# Recognition of a PASTA domain-containing protein by a nanobody

The target was a PASTA domain-containing protein from Microbacteriaceae, or possibly a single domain of it. The binding site comprised a helix bearing both acidic and nonpolar side chains, the glycine-rich loop that follows it, and neighboring strands. All structures and binding outcomes described here were computational predictions, and none came from an assay.

Target sequence: MGGAVDSGIENLKGTAQKAVEDAAGEALNGAGITTDGTLPASFPAEVPLVPGTTRGGGAGPDGTGWVAQITVSGADQFAVAQRQLEAAGYTASGVDTDAESGFGTFTGAAYRVVLTVSTDSEGQAIATYVVTSV

Starting nanobody (VHH): QVQLVQSGGGLVQAGGSLRLSCAASVRYFSFYLMGWYRQAPGKQRELVADINGNGNTNYADSGKGRFTISRDNAKNTVYLQMNRLKPEDTAVYYCHAERLILGGTEAWGQGTQVTVSS

Predicted starting complex, target first:
Amino acid sequence: MGGAVDSGIENLKGTAQKAVEDAAGEALNGAGITTDGTLPASFPAEVPLVPGTTRGGGAGPDGTGWVAQITVSGADQFAVAQRQLEAAGYTASGVDTDAESGFGTFTGAAYRVVLTVSTDSEGQAIATYVVTSV
Amino acid sequence: QVQLVQSGGGLVQAGGSLRLSCAASVRYFSFYLMGWYRQAPGKQRELVADINGNGNTNYADSGKGRFTISRDNAKNTVYLQMNRLKPEDTAVYYCHAERLILGGTEAWGQGTQVTVSS
Repeated sequence: MGGAVDSGIENLKGTAQKAVEDAAGEALNGAGITTDGTLPASFPAEVPLVPGTTRGGGAGPDGTGWVAQITVSGADQFAVAQRQLEAAGYTASGVDTDAESGFGTFTGAAYRVVLTVSTDSEGQAIATYVVTSV
Repeated sequence: QVQLVQSGGGLVQAGGSLRLSCAASVRYFSFYLMGWYRQAPGKQRELVADINGNGNTNYADSGKGRFTISRDNAKNTVYLQMNRLKPEDTAVYYCHAERLILGGTEAWGQGTQVTVSS
């Protein structure tokens, strides 16, 4: 029997998880995710990223979608990332946070960013940015 | 919930070939690192090969040069082609899936026996 897995993301609400997966599916359009410690070379430099260690990401073949994943010090880093985006001119909507996770959508002039911070099964917090061209 | 259904094992003579298949019931297969592990009696489960959604592969030394992992993202299926099989390849082979977006969700297939007779 193949196993059902609840580890790693049970602290992120199912609605938010589906929203992030769907946004990433649209952004990457069949491209995959790497965890090799690098961002895709085409990742828009003008999208500010919260401080941390780059885990990896992906880039869609159309040049209009990207994912970046950053290992961060804790779930409280969602608020830091939100303020950083807002200072860069993004408008937040749909923000939902609790002690272990955060989710929100940020719309700027050139890009839309779906942002989540969640804690994996090992207790490590990961910020995930799904970026698409407006 | 991720479900993995394996097929393709069995009994084969040394020097022969087998192809293992594993179908995943997931929405975005390209977000998964897919892999094959094996476990011989009395031994720990060990990696054989894995492959990410972009097709990048990693092989353990024991099967390198003889085993090929591949994936068909349109069919949500990963394969392990095993050539020039040896009796020491005898083990239960397990499909593994790890979701790379949003942090680690993983699943295991049911396992399939591969027996290589000398």

Residues are numbered sequentially along each chain rather than by an antibody scheme. Every edit was made in the binder, and each design was built from and compared with the running best, initially the starting nanobody.

## The helix face and the adjoining loop

The first design was p.Phe31Leu + p.Gly103Leu. In CDR1, Phe31 had rested against target Ala24, Gly25, Leu28 and Ile33, while Gly103 in CDR3 had only grazed target Asp120. Predicted affinity increased, and the design became the running best. Leu31 retained target Ala24 and Ile33, and Leu103 reached target Asp120, Gln124, Ala125 and Ile126. Added burial at position 103 was a plausible benefit, although neither edit was tested alone.

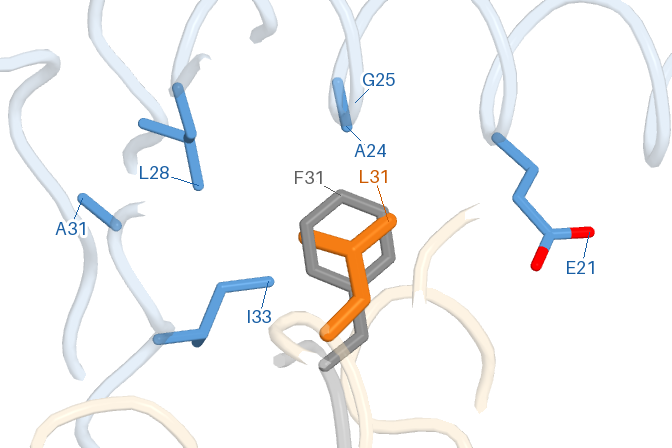
The p.Phe31Leu edit, with the old side chain in gray, the new one in orange, and target residues including Ala24, Leu28 and Ile33 in blue. Throughout, dashed lines are the polar contacts of just the one model drawn; some don't hold up in repeat predictions, and the text doesn't count them.

Next came p.Ser30Leu + p.Ile101Leu. Binder Ser30 had touched target Gly30 and hydrogen-bonded to the backbone of target Ala31; Ile101 had contacted target Glu21, Ala24, Ile33, Val67 and Thr128. The modelled interface deteriorated sharply. Leu30 could not keep the hydrogen bond, and Leu101 packed only against target Glu21, though its backbone bonded to target Gln69 and Thr128. Either the missing hydroxyl or the altered branching could have been responsible.

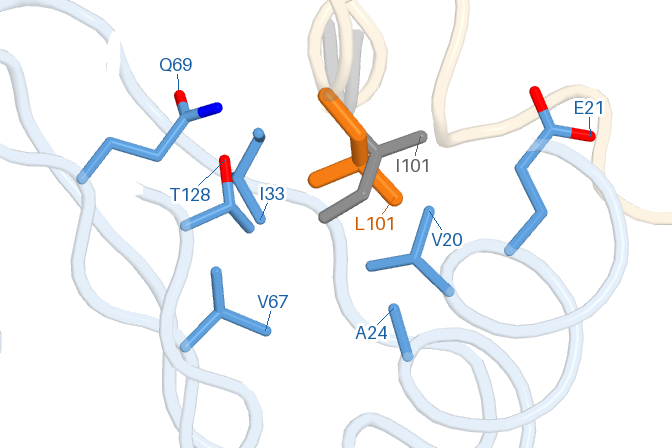
The p.Ile101Leu edit among target Glu21, Ala24, Ile33, Val67 and Thr128.

In p.Asn54Arg + p.Leu100Asp, the original CDR2 asparagine had hydrogen-bonded to the backbone of target Gly32, and the leucine had lain against target Ile33 and Thr35. The pair was computed to be strongly unfavorable. Arg54 preserved the bond, but Asp100 lost target Thr35 and its backbone bonds to target Arg55 and Gln69. A carboxylate beside a nonpolar isoleucine may have been costly to desolvate.

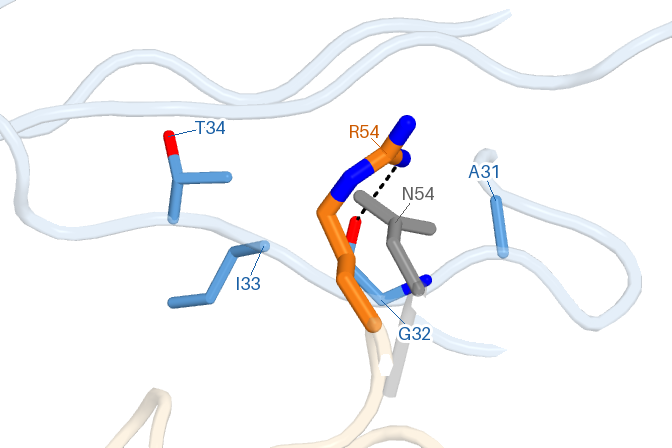
The p.Asn54Arg edit beside target Gly32, Ile33 and Thr34.

The design p.Asn54Thr + p.Thr105Ser replaced the same asparagine and a CDR3 threonine that had no lasting target contact. Predicted binding was reduced. Thr54 touched target Gly32 and Ile33 without the hydrogen bond, and Ser105 remained unengaged, making the lost amide the likelier cause.

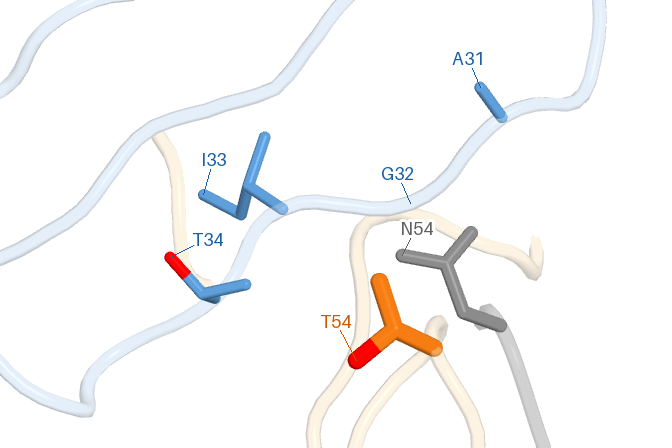
The p.Asn54Thr edit along target Ala31, Gly32, Ile33 and Thr34.

## CDR1 and the flanks of the site

The edit p.Tyr28Leu replaced a ring that had covered target Glu21, Asp22 and Gly25 and hydrogen-bonded to that aspartate. Predicted affinity decreased. Leu28 still met target Glu21 and Gly25 but lost Asp22, suggesting that tyrosine's reach and hydroxyl suited this acidic stretch of helix.

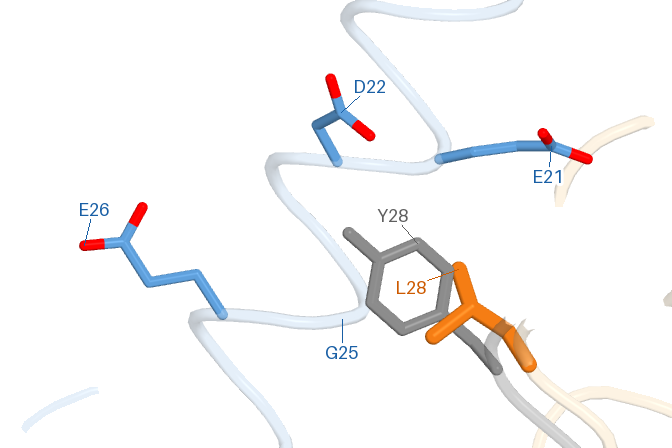
The p.Tyr28Leu edit over target Glu21, Asp22 and Gly25.

With p.Leu103Tyr, a ring replaced the leucine lying against target Asp120, Gln124, Ala125 and Ile126. Predicted binding was essentially unchanged, and leucine was retained. Tyr103 instead met target Ser118, Thr119 and Asp120, bonding to the threonine's backbone. One set of contacts apparently compensated for the other.

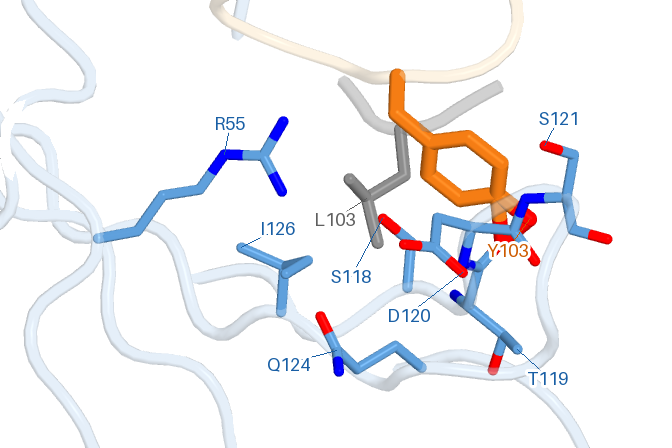
The p.Leu103Tyr edit near target Ser118, Thr119, Asp120 and Ile126.

The design p.Tyr28Asn + p.Leu31Tyr altered both the tyrosine bonded to target Asp22 and the leucine touching target Ala24 and Ile33. It was predicted to be very harmful. The binder could not be placed reliably, so no contacts were available to explain the result.

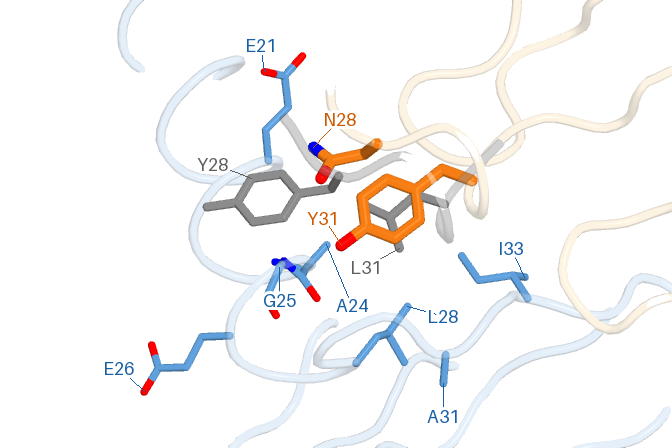
The p.Tyr28Asn + p.Leu31Tyr edits with target Glu21, Ala24, Gly25, Leu28 and Ile33.

In CDR2, p.Gly53Met added a side chain where glycine had just brushed target Gly32. Predicted affinity decreased steeply. Met53 settled against that residue, while binder Asn54 lost both its contact and its hydrogen bond there. The added bulk probably displaced the neighboring asparagine.

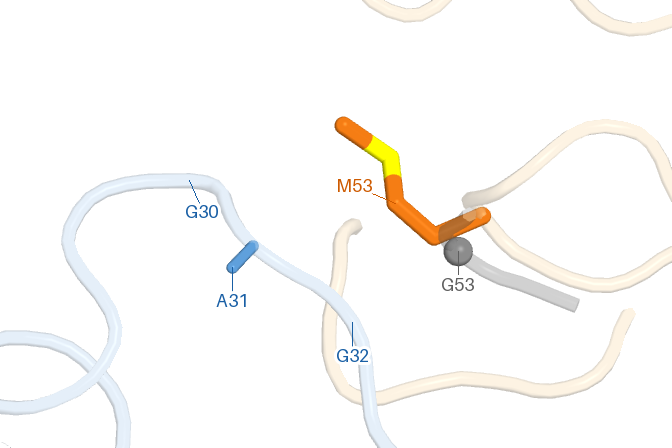
The p.Gly53Met edit beside target Gly30, Ala31 and Gly32.

## CDR3 between helix and strands

The edit p.Arg99His replaced an arginine that had formed a salt bridge with target Glu21 and a hydrogen bond with target Gln17. The modelled interface improved, and this design became the running best. His99 both leaned on and hydrogen-bonded to target Glu21, which binder Leu102 now also touched. The compact ring may have fitted the helix more closely, outweighing losses that included the salt bridge from binder Glu98 to target Arg55.

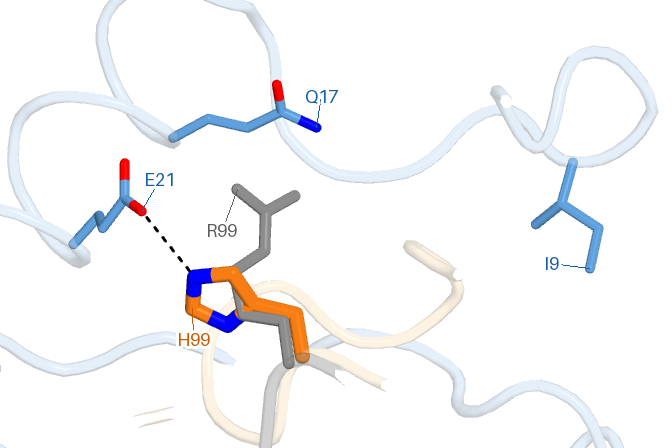
The p.Arg99His edit with target Ile9, Gln17 and Glu21.

In p.Tyr32Gln + p.Leu100Phe, the CDR1 tyrosine had made marginal contact with target Glu21, and the leucine had rested on target Ile33. The combination was computed to be unfavorable. Gln32 had no persistent partner, while Phe100 kept target Ile33 and added Thr35. These contacts did not explain the decline.

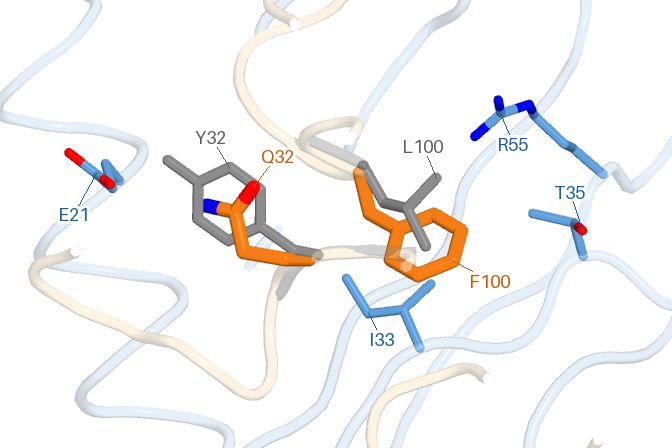
The p.Tyr32Gln + p.Leu100Phe edits near target Glu21, Ile33 and Thr35.

The design p.Tyr32Leu + p.Gly104Ile changed that tyrosine again, along with a glycine that had skimmed target Thr119, Asp120 and Ser121. It was predicted to be harmless but offered no clear gain and was not kept. Leu32 stayed out of regular contact, and Ile104 reached target Asn11 and Asp120. Both positions seemed peripheral.

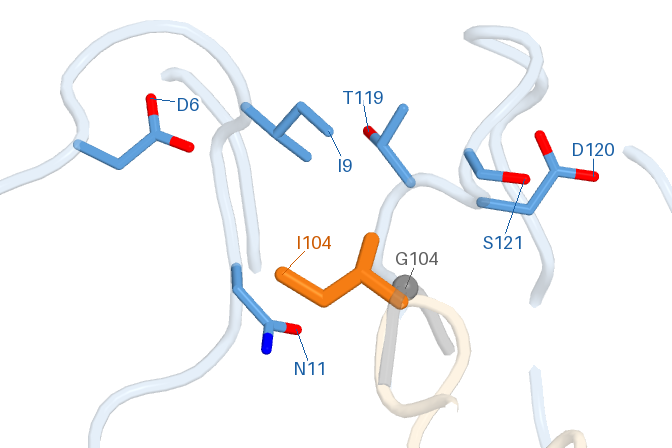
The p.Gly104Ile edit near target Asn11, Thr119, Asp120 and Ser121.

The same lightly engaged glycine was replaced alone in p.Gly104His. Predicted binding was about unchanged, so glycine stayed. His104 met target Gly8, Ile9, Glu10 and Ser121 and formed hydrogen bonds with target Ser7, Glu10 and Thr119. The cost of ordering and desolvating these groups may have cancelled the benefit.

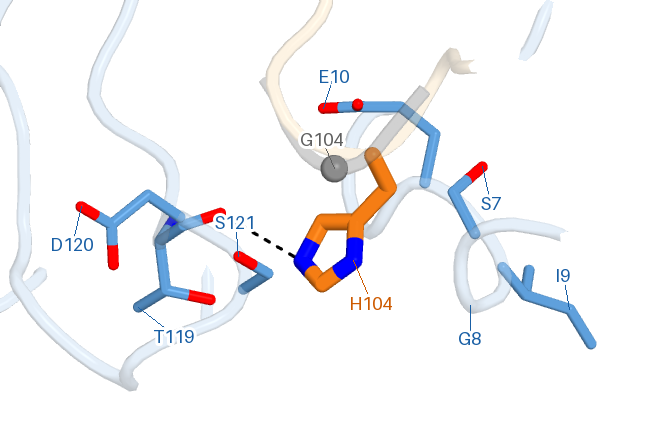
The p.Gly104His edit with target Ser7 through Glu10 and Thr119 through Ser121.

## Side chains over the helix and loop

In p.Tyr28Glu + p.Leu100Thr, the tyrosine had spanned target Glu21, Asp22 and Gly25, and the leucine had touched target Ile33. Predicted binding was reduced. Glu28 retained only target Glu21, whereas Thr100 kept the leucine's partners. Losing the ring and placing an acid among acids was the more likely explanation.

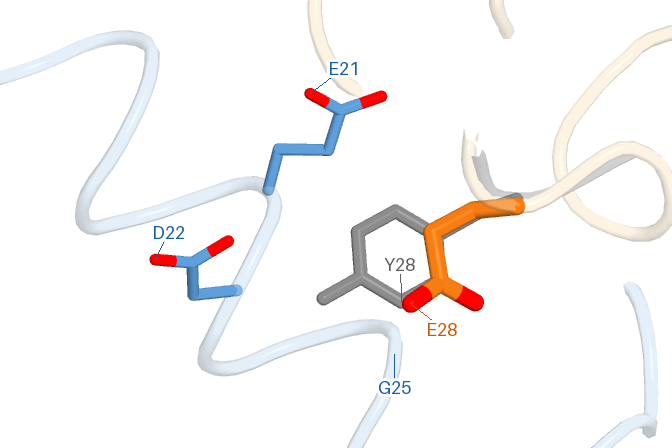
The p.Tyr28Glu edit over target Glu21, Asp22 and Gly25.

The design p.Tyr28Ser + p.Leu31Phe shortened that tyrosine and restored the starting residue where leucine had met target Ala24 and Ile33. The modelled interface deteriorated greatly. Ser28 offered only a hydrogen bond to target Glu21, and Phe31 spread along the helix but missed target Ile33. The loss of tyrosine probably contributed, though its share could not be separated.

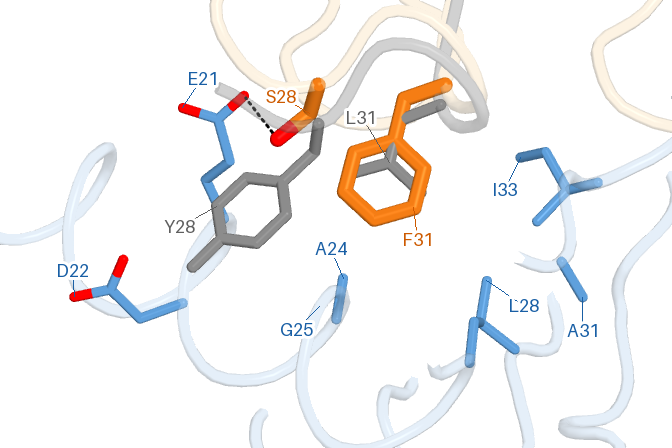
The p.Tyr28Ser + p.Leu31Phe edits with target Glu21, Asp22, Ala24, Leu28 and Ile33.

The edit p.Leu31Pro changed only the leucine bridging target Ala24 and Ile33. It was predicted to be harmful. Pro31 touched target Leu28 instead, and binder Tyr28 and His99 lost their hydrogen bonds to the helix. Proline's constrained backbone may have reshaped CDR1 and shifted the binder.

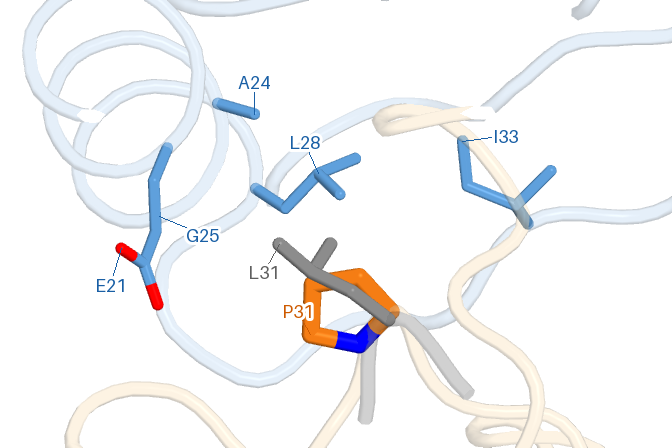
The p.Leu31Pro edit among target Ala24, Leu28 and Ile33.

The edit p.Ile101Val trimmed a side chain that by then nestled against target Val20, Ala24 and Ile33. Predicted binding was effectively unchanged, and isoleucine remained. Val101 lost target Ile33 but held Val20 and Ala24, suggesting that a smaller β-branched residue sufficed.

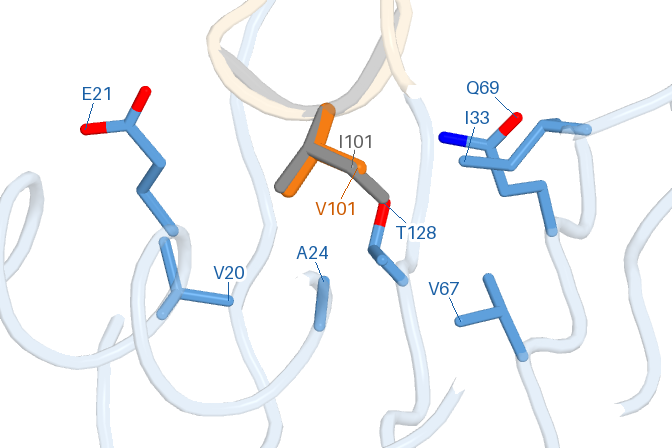
The p.Ile101Val edit among target Val20, Ala24 and Ile33.

## The interface as a whole

The best design overall carried p.Phe31Leu + p.Arg99His + p.Gly103Leu. Its predicted binding was greatly improved over the start, and its interface was modelled with confidence.

Final nanobody: QVQLVQSGGGLVQAGGSLRLSCAASVRYFSLYLMGWYRQAPGKQRELVADINGNGNTNYADSGKGRFTISRDNAKNTVYLQMNRLKPEDTAVYYCHAEHLILLGTEAWGQGTQVTVSS

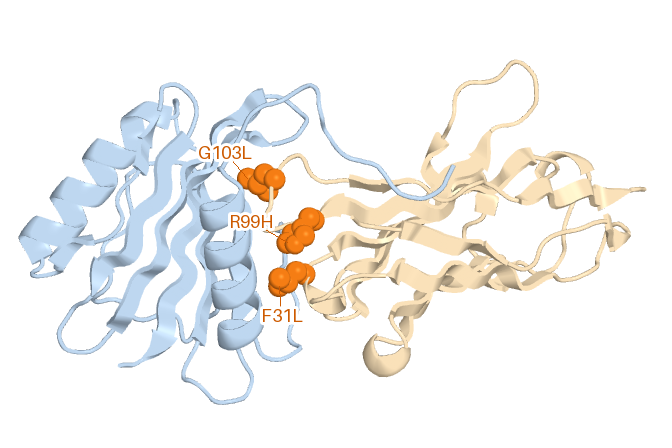
The final complex, with the target in pale blue, the binder in pale orange, and side chains that differ from the start as orange spheres.

The predictions favored a nonpolar center over target Val20, Ala24 and Ile33, supplied by binder Leu31, Leu100 and either isoleucine or valine at position 101. Beside it, they favored rings able to donate hydrogen bonds to the helix's acids: binder Tyr28 for target Asp22, and binder His99 for target Glu21. Binder Arg27 formed salt bridges with both acids but was never varied. The backbone of the target's glycine-rich loop was matched by small polar side chains, binder Ser30 and Asn54, with Gly53 apparently leaving room. Near target Asp120, leucine and tyrosine served about equally at binder position 103, while extra contacts from position 104 brought no computed gain.

The predictions disfavored every design that replaced binder Tyr28 or Asn54, as well as proline at 31 and methionine at 53. Replacing Ser30 or Leu100, or putting leucine at 101, also accompanied poorer modelled binding, although those edits, like the ones at position 54, were seen only in combinations.